# Binder design against a bacterial HpcH/HpaI aldolase/citrate lyase domain-containing protein

Target sequence: MELRVNRAKQKLANGEIVTIVSGITHPDDIDAVGPLGFDGIWLEGEHGATDASDLGNLTRACDIWGMTSVARINLNEQGLIYRTLDRGAQAIVVPHVNNAAEARNVVEGGKFTPKGKRGMFTSRQGLGVSNYFDSANDQPDVNSSHRGHHRMGKLR

Starting binder: SPPAVFLLRVVSVEELDEDDAEIVRRGRRLLRELNGDDDDDDDDLIHLFQADDEFGDGENMLMLF

All structures and outcomes here are computed predictions, and only experiments could confirm them.

1. L to R at position 34, together with A to V at position 51, ranks worse than the starting design. In the binder's first helix, R34 keeps its contact with target A32 and adds a salt bridge to target D29, while V51 in the second strand packs more closely against target L12. Lost contacts elsewhere, including binder L8 with target L12, may offset these gains. Neither substitution is kept.

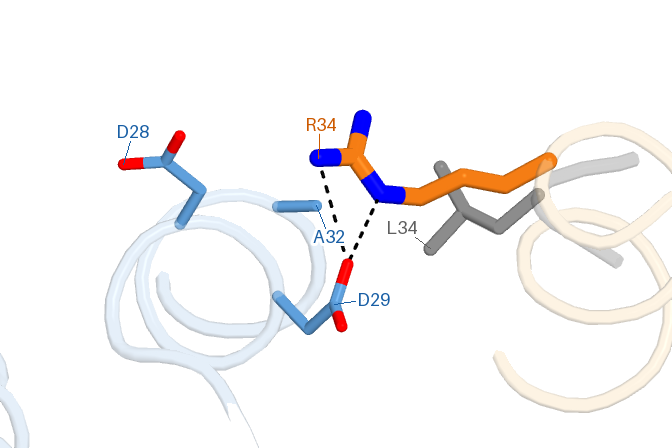
L to R at position 34 near target D28, D29 and A32, with the old side chain gray, the new one orange and target residues blue. In every panel, a dashed line is a polar contact in that particular model; only those that persist from model to model count as bonds in the text.

2. With E to Q at position 59, the ranking is about the same, and the starting design stays. Both versions of this binder loop residue hydrogen-bond to target H96 and V97 through the backbone, which may explain why removing the charge matters little.

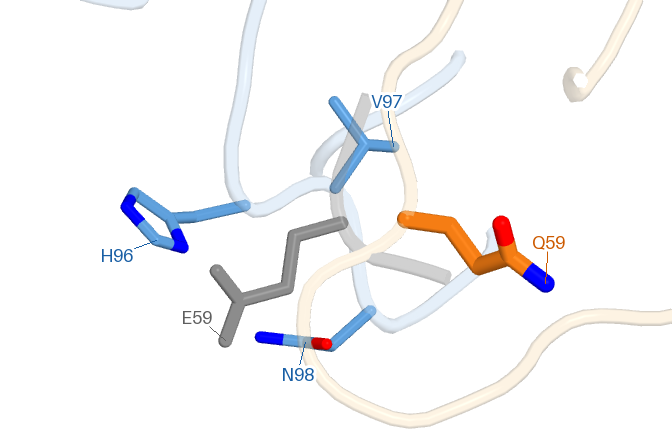
E to Q at position 59, beside target H96, V97 and N98.

3. I to V at position 23 ranks worse and is dropped. In the binder's first helix, isoleucine reaches target G37 and F38, but the shorter valine reaches only F38. Contacts with target A32, W42 and N6 also disappear, suggesting that the smaller side chain seats the binder less well.

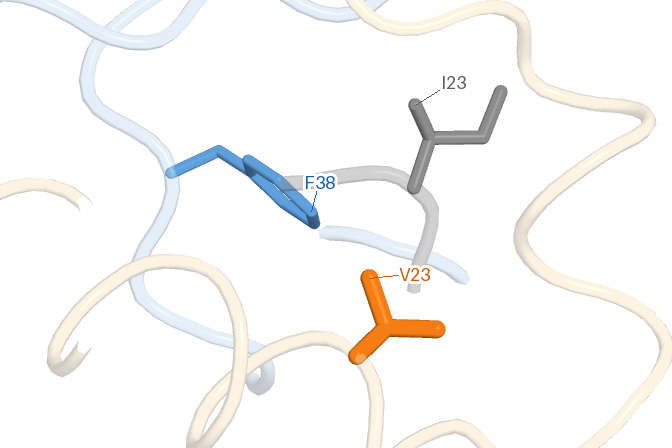
I to V at position 23 near target F38, with the old binder overlaid on the new pose.

4. F to L at position 49 leaves the ranking essentially unchanged and is not adopted. Leucine preserves the backbone hydrogen bonding between the binder's second strand and target V18, but gives up the ring's packing against target V18, I20 and W42. The aromatic ring appears dispensable when leucine replaces it.

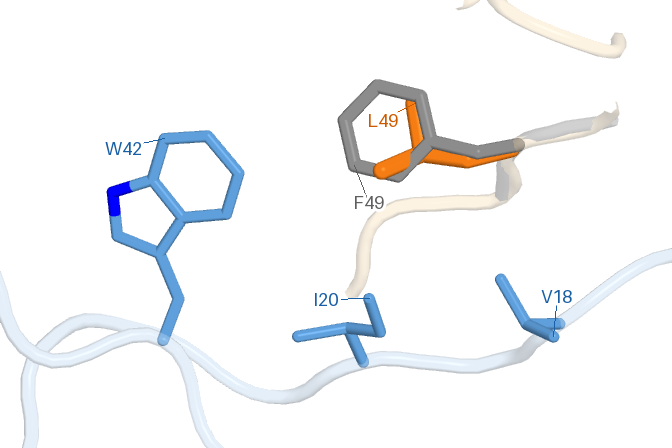
F to L at position 49, with target V18, I20 and W42.

5. The variant with I to T at position 23 and L to K at position 45 ranks better and becomes the running best. Binder T23 retains target G37 and F38, adds packing on L36 and hydrogen-bonds to the L36 backbone, as its hydroxyl allows. K45, in the second helix, keeps the hydrogen bonds to target S22 and also reaches G23. Either substitution, or both, could account for the gain.

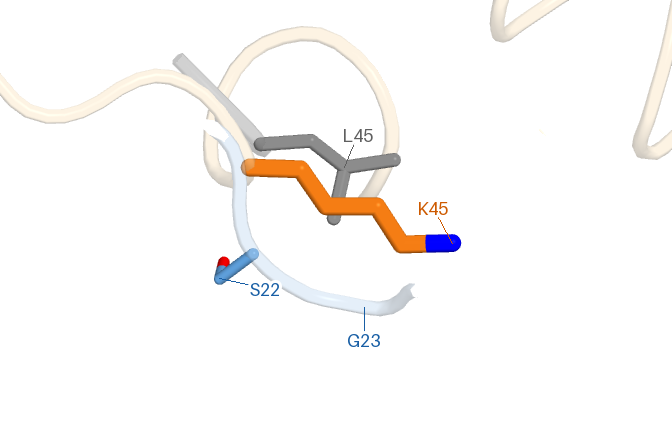
L to K at position 45, next to target S22 and G23.

6. L to P at position 16 ranks far worse than the running best and is discarded. Leucine in this binder loop rests against target I17, whereas the variant cannot be placed reliably on the target. Proline restricts the backbone and lacks an amide hydrogen, so it may distort the loop as well as remove a hydrophobic contact.

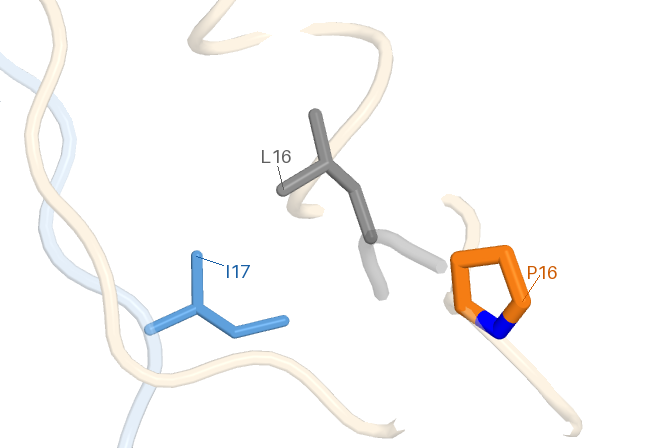
L to P at position 16 near target I17, with the variant overlaid on the earlier pose.

7. K to D at position 45 ranks worse, so lysine stays. Aspartate holds the backbone pairing with target S22 but loses the additional hydrogen bond to that residue and the packing on G23. Its short, charged side chain probably covers this target loop less well than lysine's long aliphatic stem.

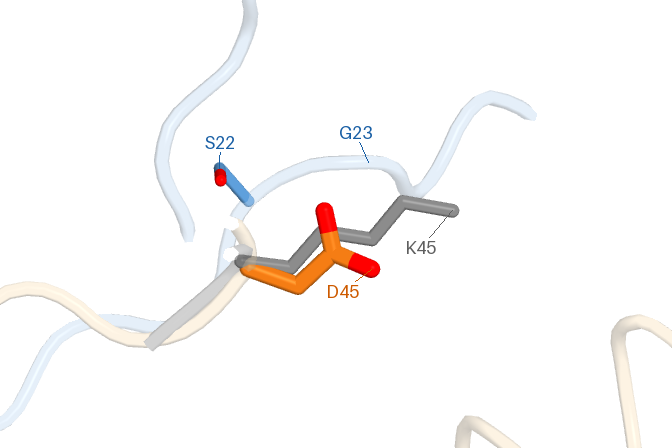
K to D at position 45, alongside target S22 and G23.

8. Combining F to E at position 49 with A to P at position 51 ranks far worse, and neither is retained. No dependable binding mode emerges. Binder F49 lies against target I20 and W42, an unfavorable setting for a charge, while A51 only grazes target L12. Proline could also disrupt the binder's second strand, so the cause is unresolved.

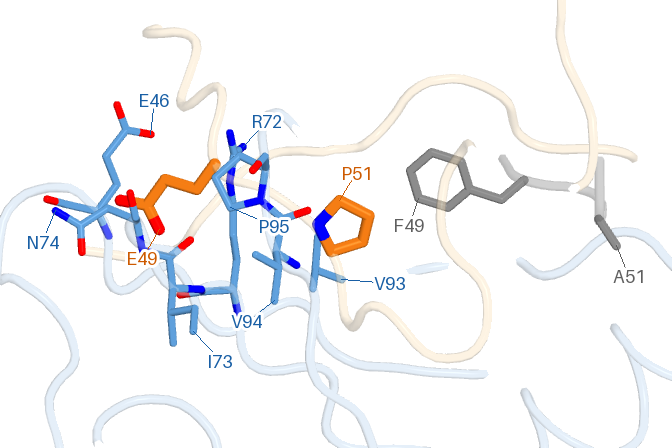
F to E at position 49 and A to P at position 51, overlaid on the earlier pose, with target residues including R72, V93 and V94.

9. R to W at position 26 ranks far worse and is set aside. Arginine in the binder's first helix lies against target L36, but with tryptophan the placement of the binder becomes uncertain. A bulky, rigid ring may not fit where a flexible chain does, though the contacts do not establish this.

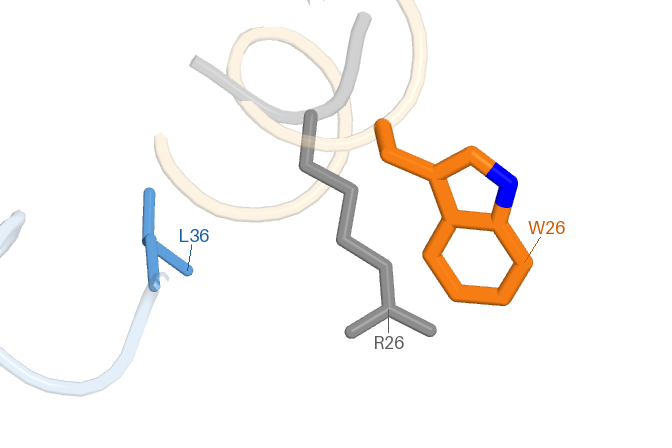
R to W at position 26, beside target L36.

10. M to L at position 61 ranks better, giving a new running best. In the binder's third strand, leucine keeps methionine's backbone pairing with target V94 and its packing on V97, A103 and V106. Binder F55 also picks up target A100. The less flexible leucine may suit this hydrophobic patch, but the nearly identical contacts leave the gain largely unexplained.

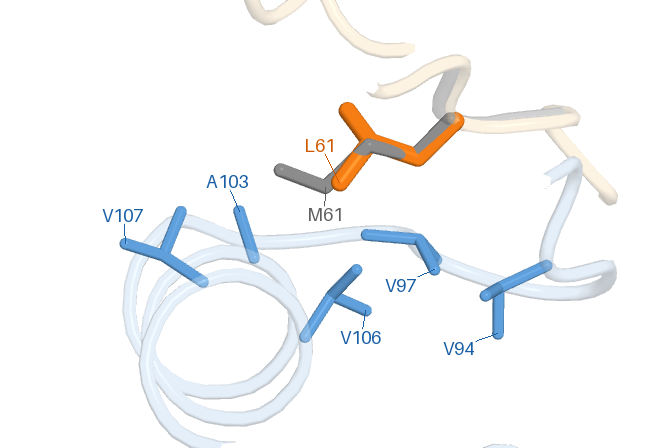
M to L at position 61, among target V94, V97, A103, V106 and V107.

11. G to L at position 27, paired with F to H at position 49, ranks far worse and goes no further. The model finds no convincing arrangement for the complex. Binder G27 in the first helix skims target L36 and F38, so leucine may crowd them. Histidine brings polarity to the binder site facing target I20 and W42. Either could be responsible.

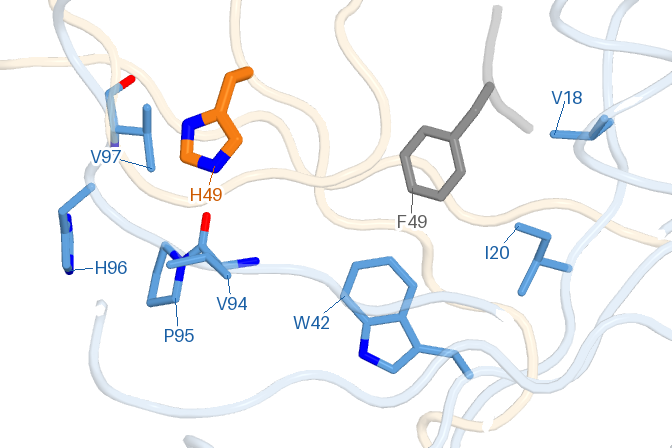
F to H at position 49, overlaid on the earlier pose, with target residues including V18, I20 and W42.

12. The pairing of L to N at position 30 and L to I at position 62 ranks worse, leaving the running best in place. In the first helix, polar N30 keeps target L36 but loses A32 and V33, and binder T23 loses its hydrogen bond to target L36. In the third strand, I62 adds target A91 to the existing V93 contact. Weakened helix packing is a plausible cause, although the substitutions are not tested separately.

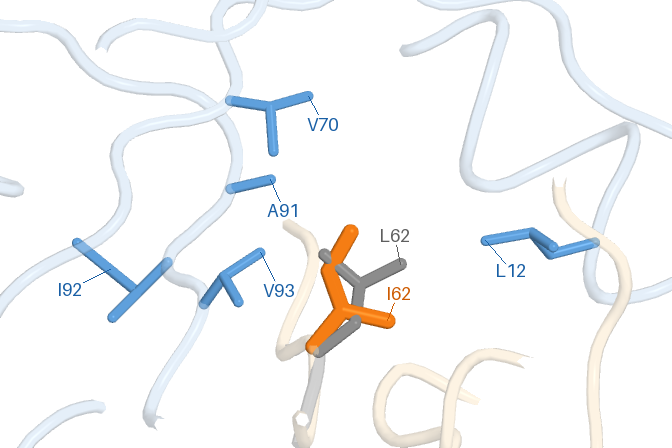
L to I at position 62, with target residues including A91, I92 and V93.

13. L to N at position 8 ranks worse and is not kept. Leucine in the binder's first strand only brushes target L12, and asparagine makes no lasting contact. Binder F6 leaves target L12 and A13, and binder V11 leaves target I17, while new contacts form elsewhere. L8 may therefore help position the strand.

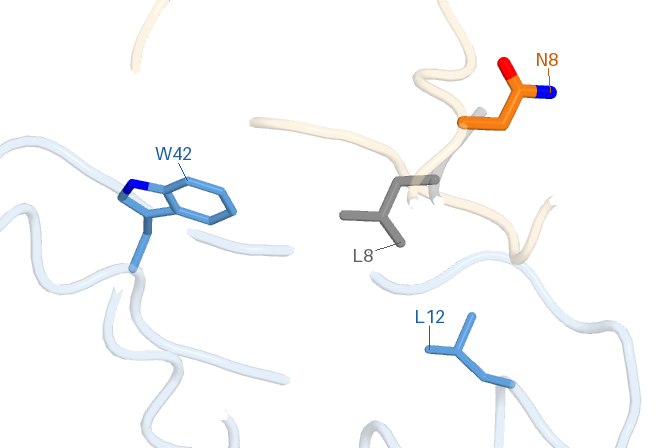
L to N at position 8, near target L12 and W42.

14. With Q to N at position 50, the variant ranks far worse, so glutamine stays. Both residues pack on target I17 from the binder's second strand, but only glutamine hydrogen-bonds to the backbone of target G15. Asparagine offers the same amide on a chain one carbon shorter, so reach seems to matter. Binder F6 also loses target A13.

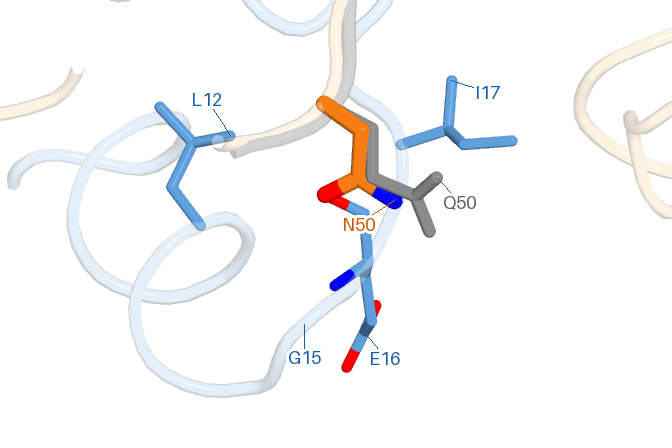
Q to N at position 50, with target L12, G15, E16 and I17.

15. F to L at position 55 makes no real difference to the ranking and is not carried forward. Phenylalanine in this binder loop lies across target V97, N98, N99 and A100, while leucine has no consistent contact. That packing apparently contributes little to predicted affinity.

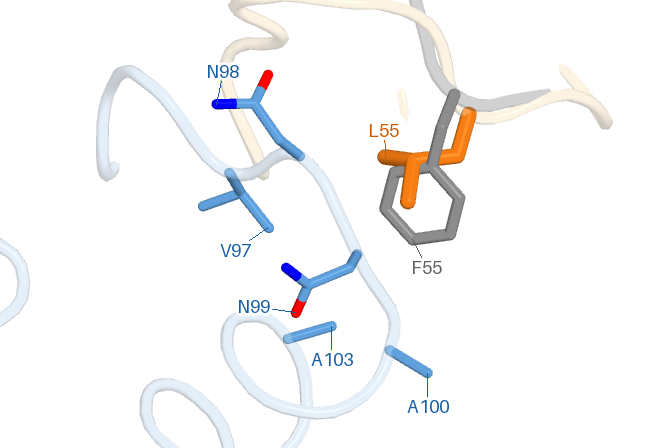
F to L at position 55, beside target V97, N98, N99, A100 and A103.

16. V to I at position 11 plus L to E at position 31 ranks far worse, and both are dropped. The variant has no well-defined position on the target. In the running best, binder loop residue V11 contacts target I17, and helix residue L31 contacts target V21. A charge against V21 is the more drastic change, but isoleucine's extra bulk cannot be excluded as a cause.

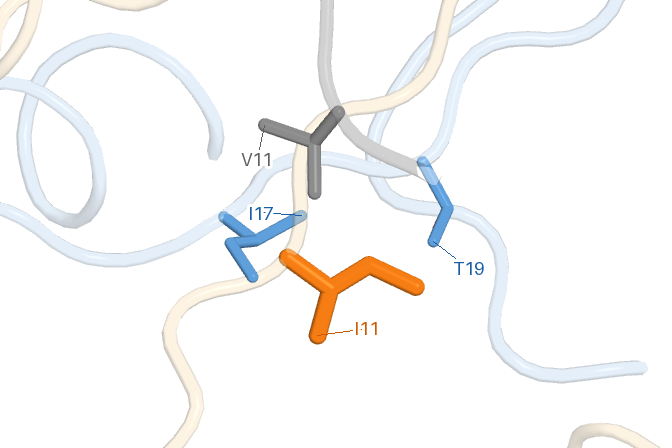
V to I at position 11 near target I17 and T19, with the variant overlaid on the earlier pose.

17. L to V at position 62 ranks better and becomes the running best. The pose shifts: where leucine packed on target V93, valine pairs with the V94 backbone and packs on V97 and V106, a role previously held by binder L61. The third strand appears to slip by one residue, perhaps helped by valine's preference for strands. Binder A4 and V5 gain contact with target V107, while binder E59 loses its backbone pairing with target H96.

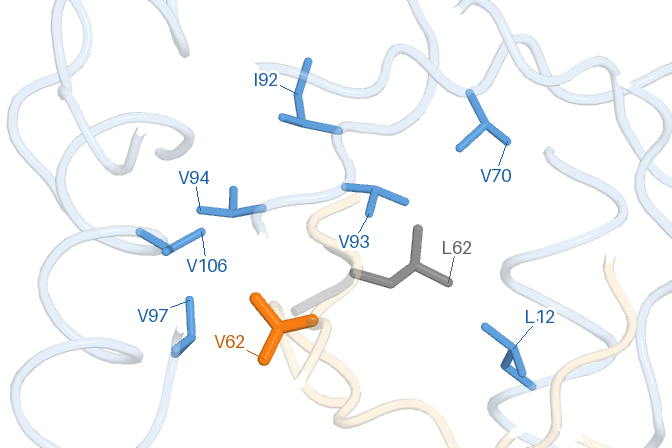
L to V at position 62, with target residues including V93, V94, V97 and V106.

This last variant is the best overall and ranks far better than the start, with a confidently predicted interface. It carries T23, K45, L61 and V62.

Final binder: SPPAVFLLRVVSVEELDEDDAETVRRGRRLLRELNGDDDDDDDDKIHLFQADDEFGDGENLVMLF

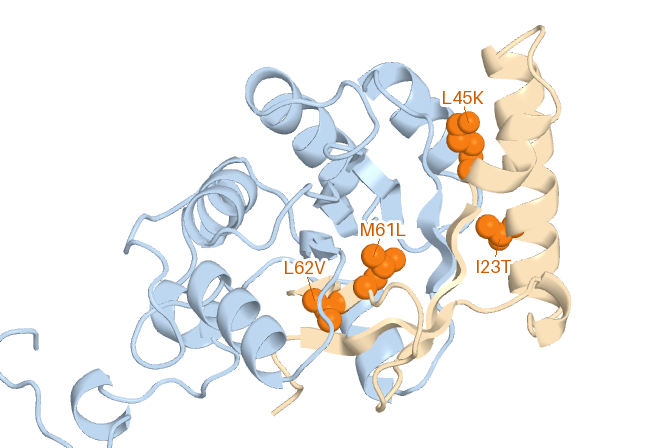
The final complex, with the target pale blue, the binder pale orange and side chains that differ from the start as orange spheres.

The predictions favor a binder that pairs its backbone with two stretches of the target: binder K45, H47 and F49 with target S22, I20 and V18, and binder N60, V62 and L64 with target H96 and V97, V94 and I92. Along the latter stretch, they favor aliphatic side chains, with L61 against target V93 and V62 against target V97 and V106. Binder position 50 does better with glutamine, which reaches target G15, and position 49 accepts phenylalanine or leucine. T23 and K45 are favored as a pair, facing target L36 to F38 and S22 to G23. Hydrophobic residues are worth keeping at binder positions 8 and 16, and probably at 30 and 31, while 55 and 59 tolerate the substitutions tried.

The predictions argue against valine at binder position 23, aspartate at 45, asparagine at 8 or 50, proline at 16 and tryptophan at 26. Polar or charged residues at 30, 31 and 49, bulk at 27 and proline at 51 are also suspect, though that evidence comes only from paired substitutions.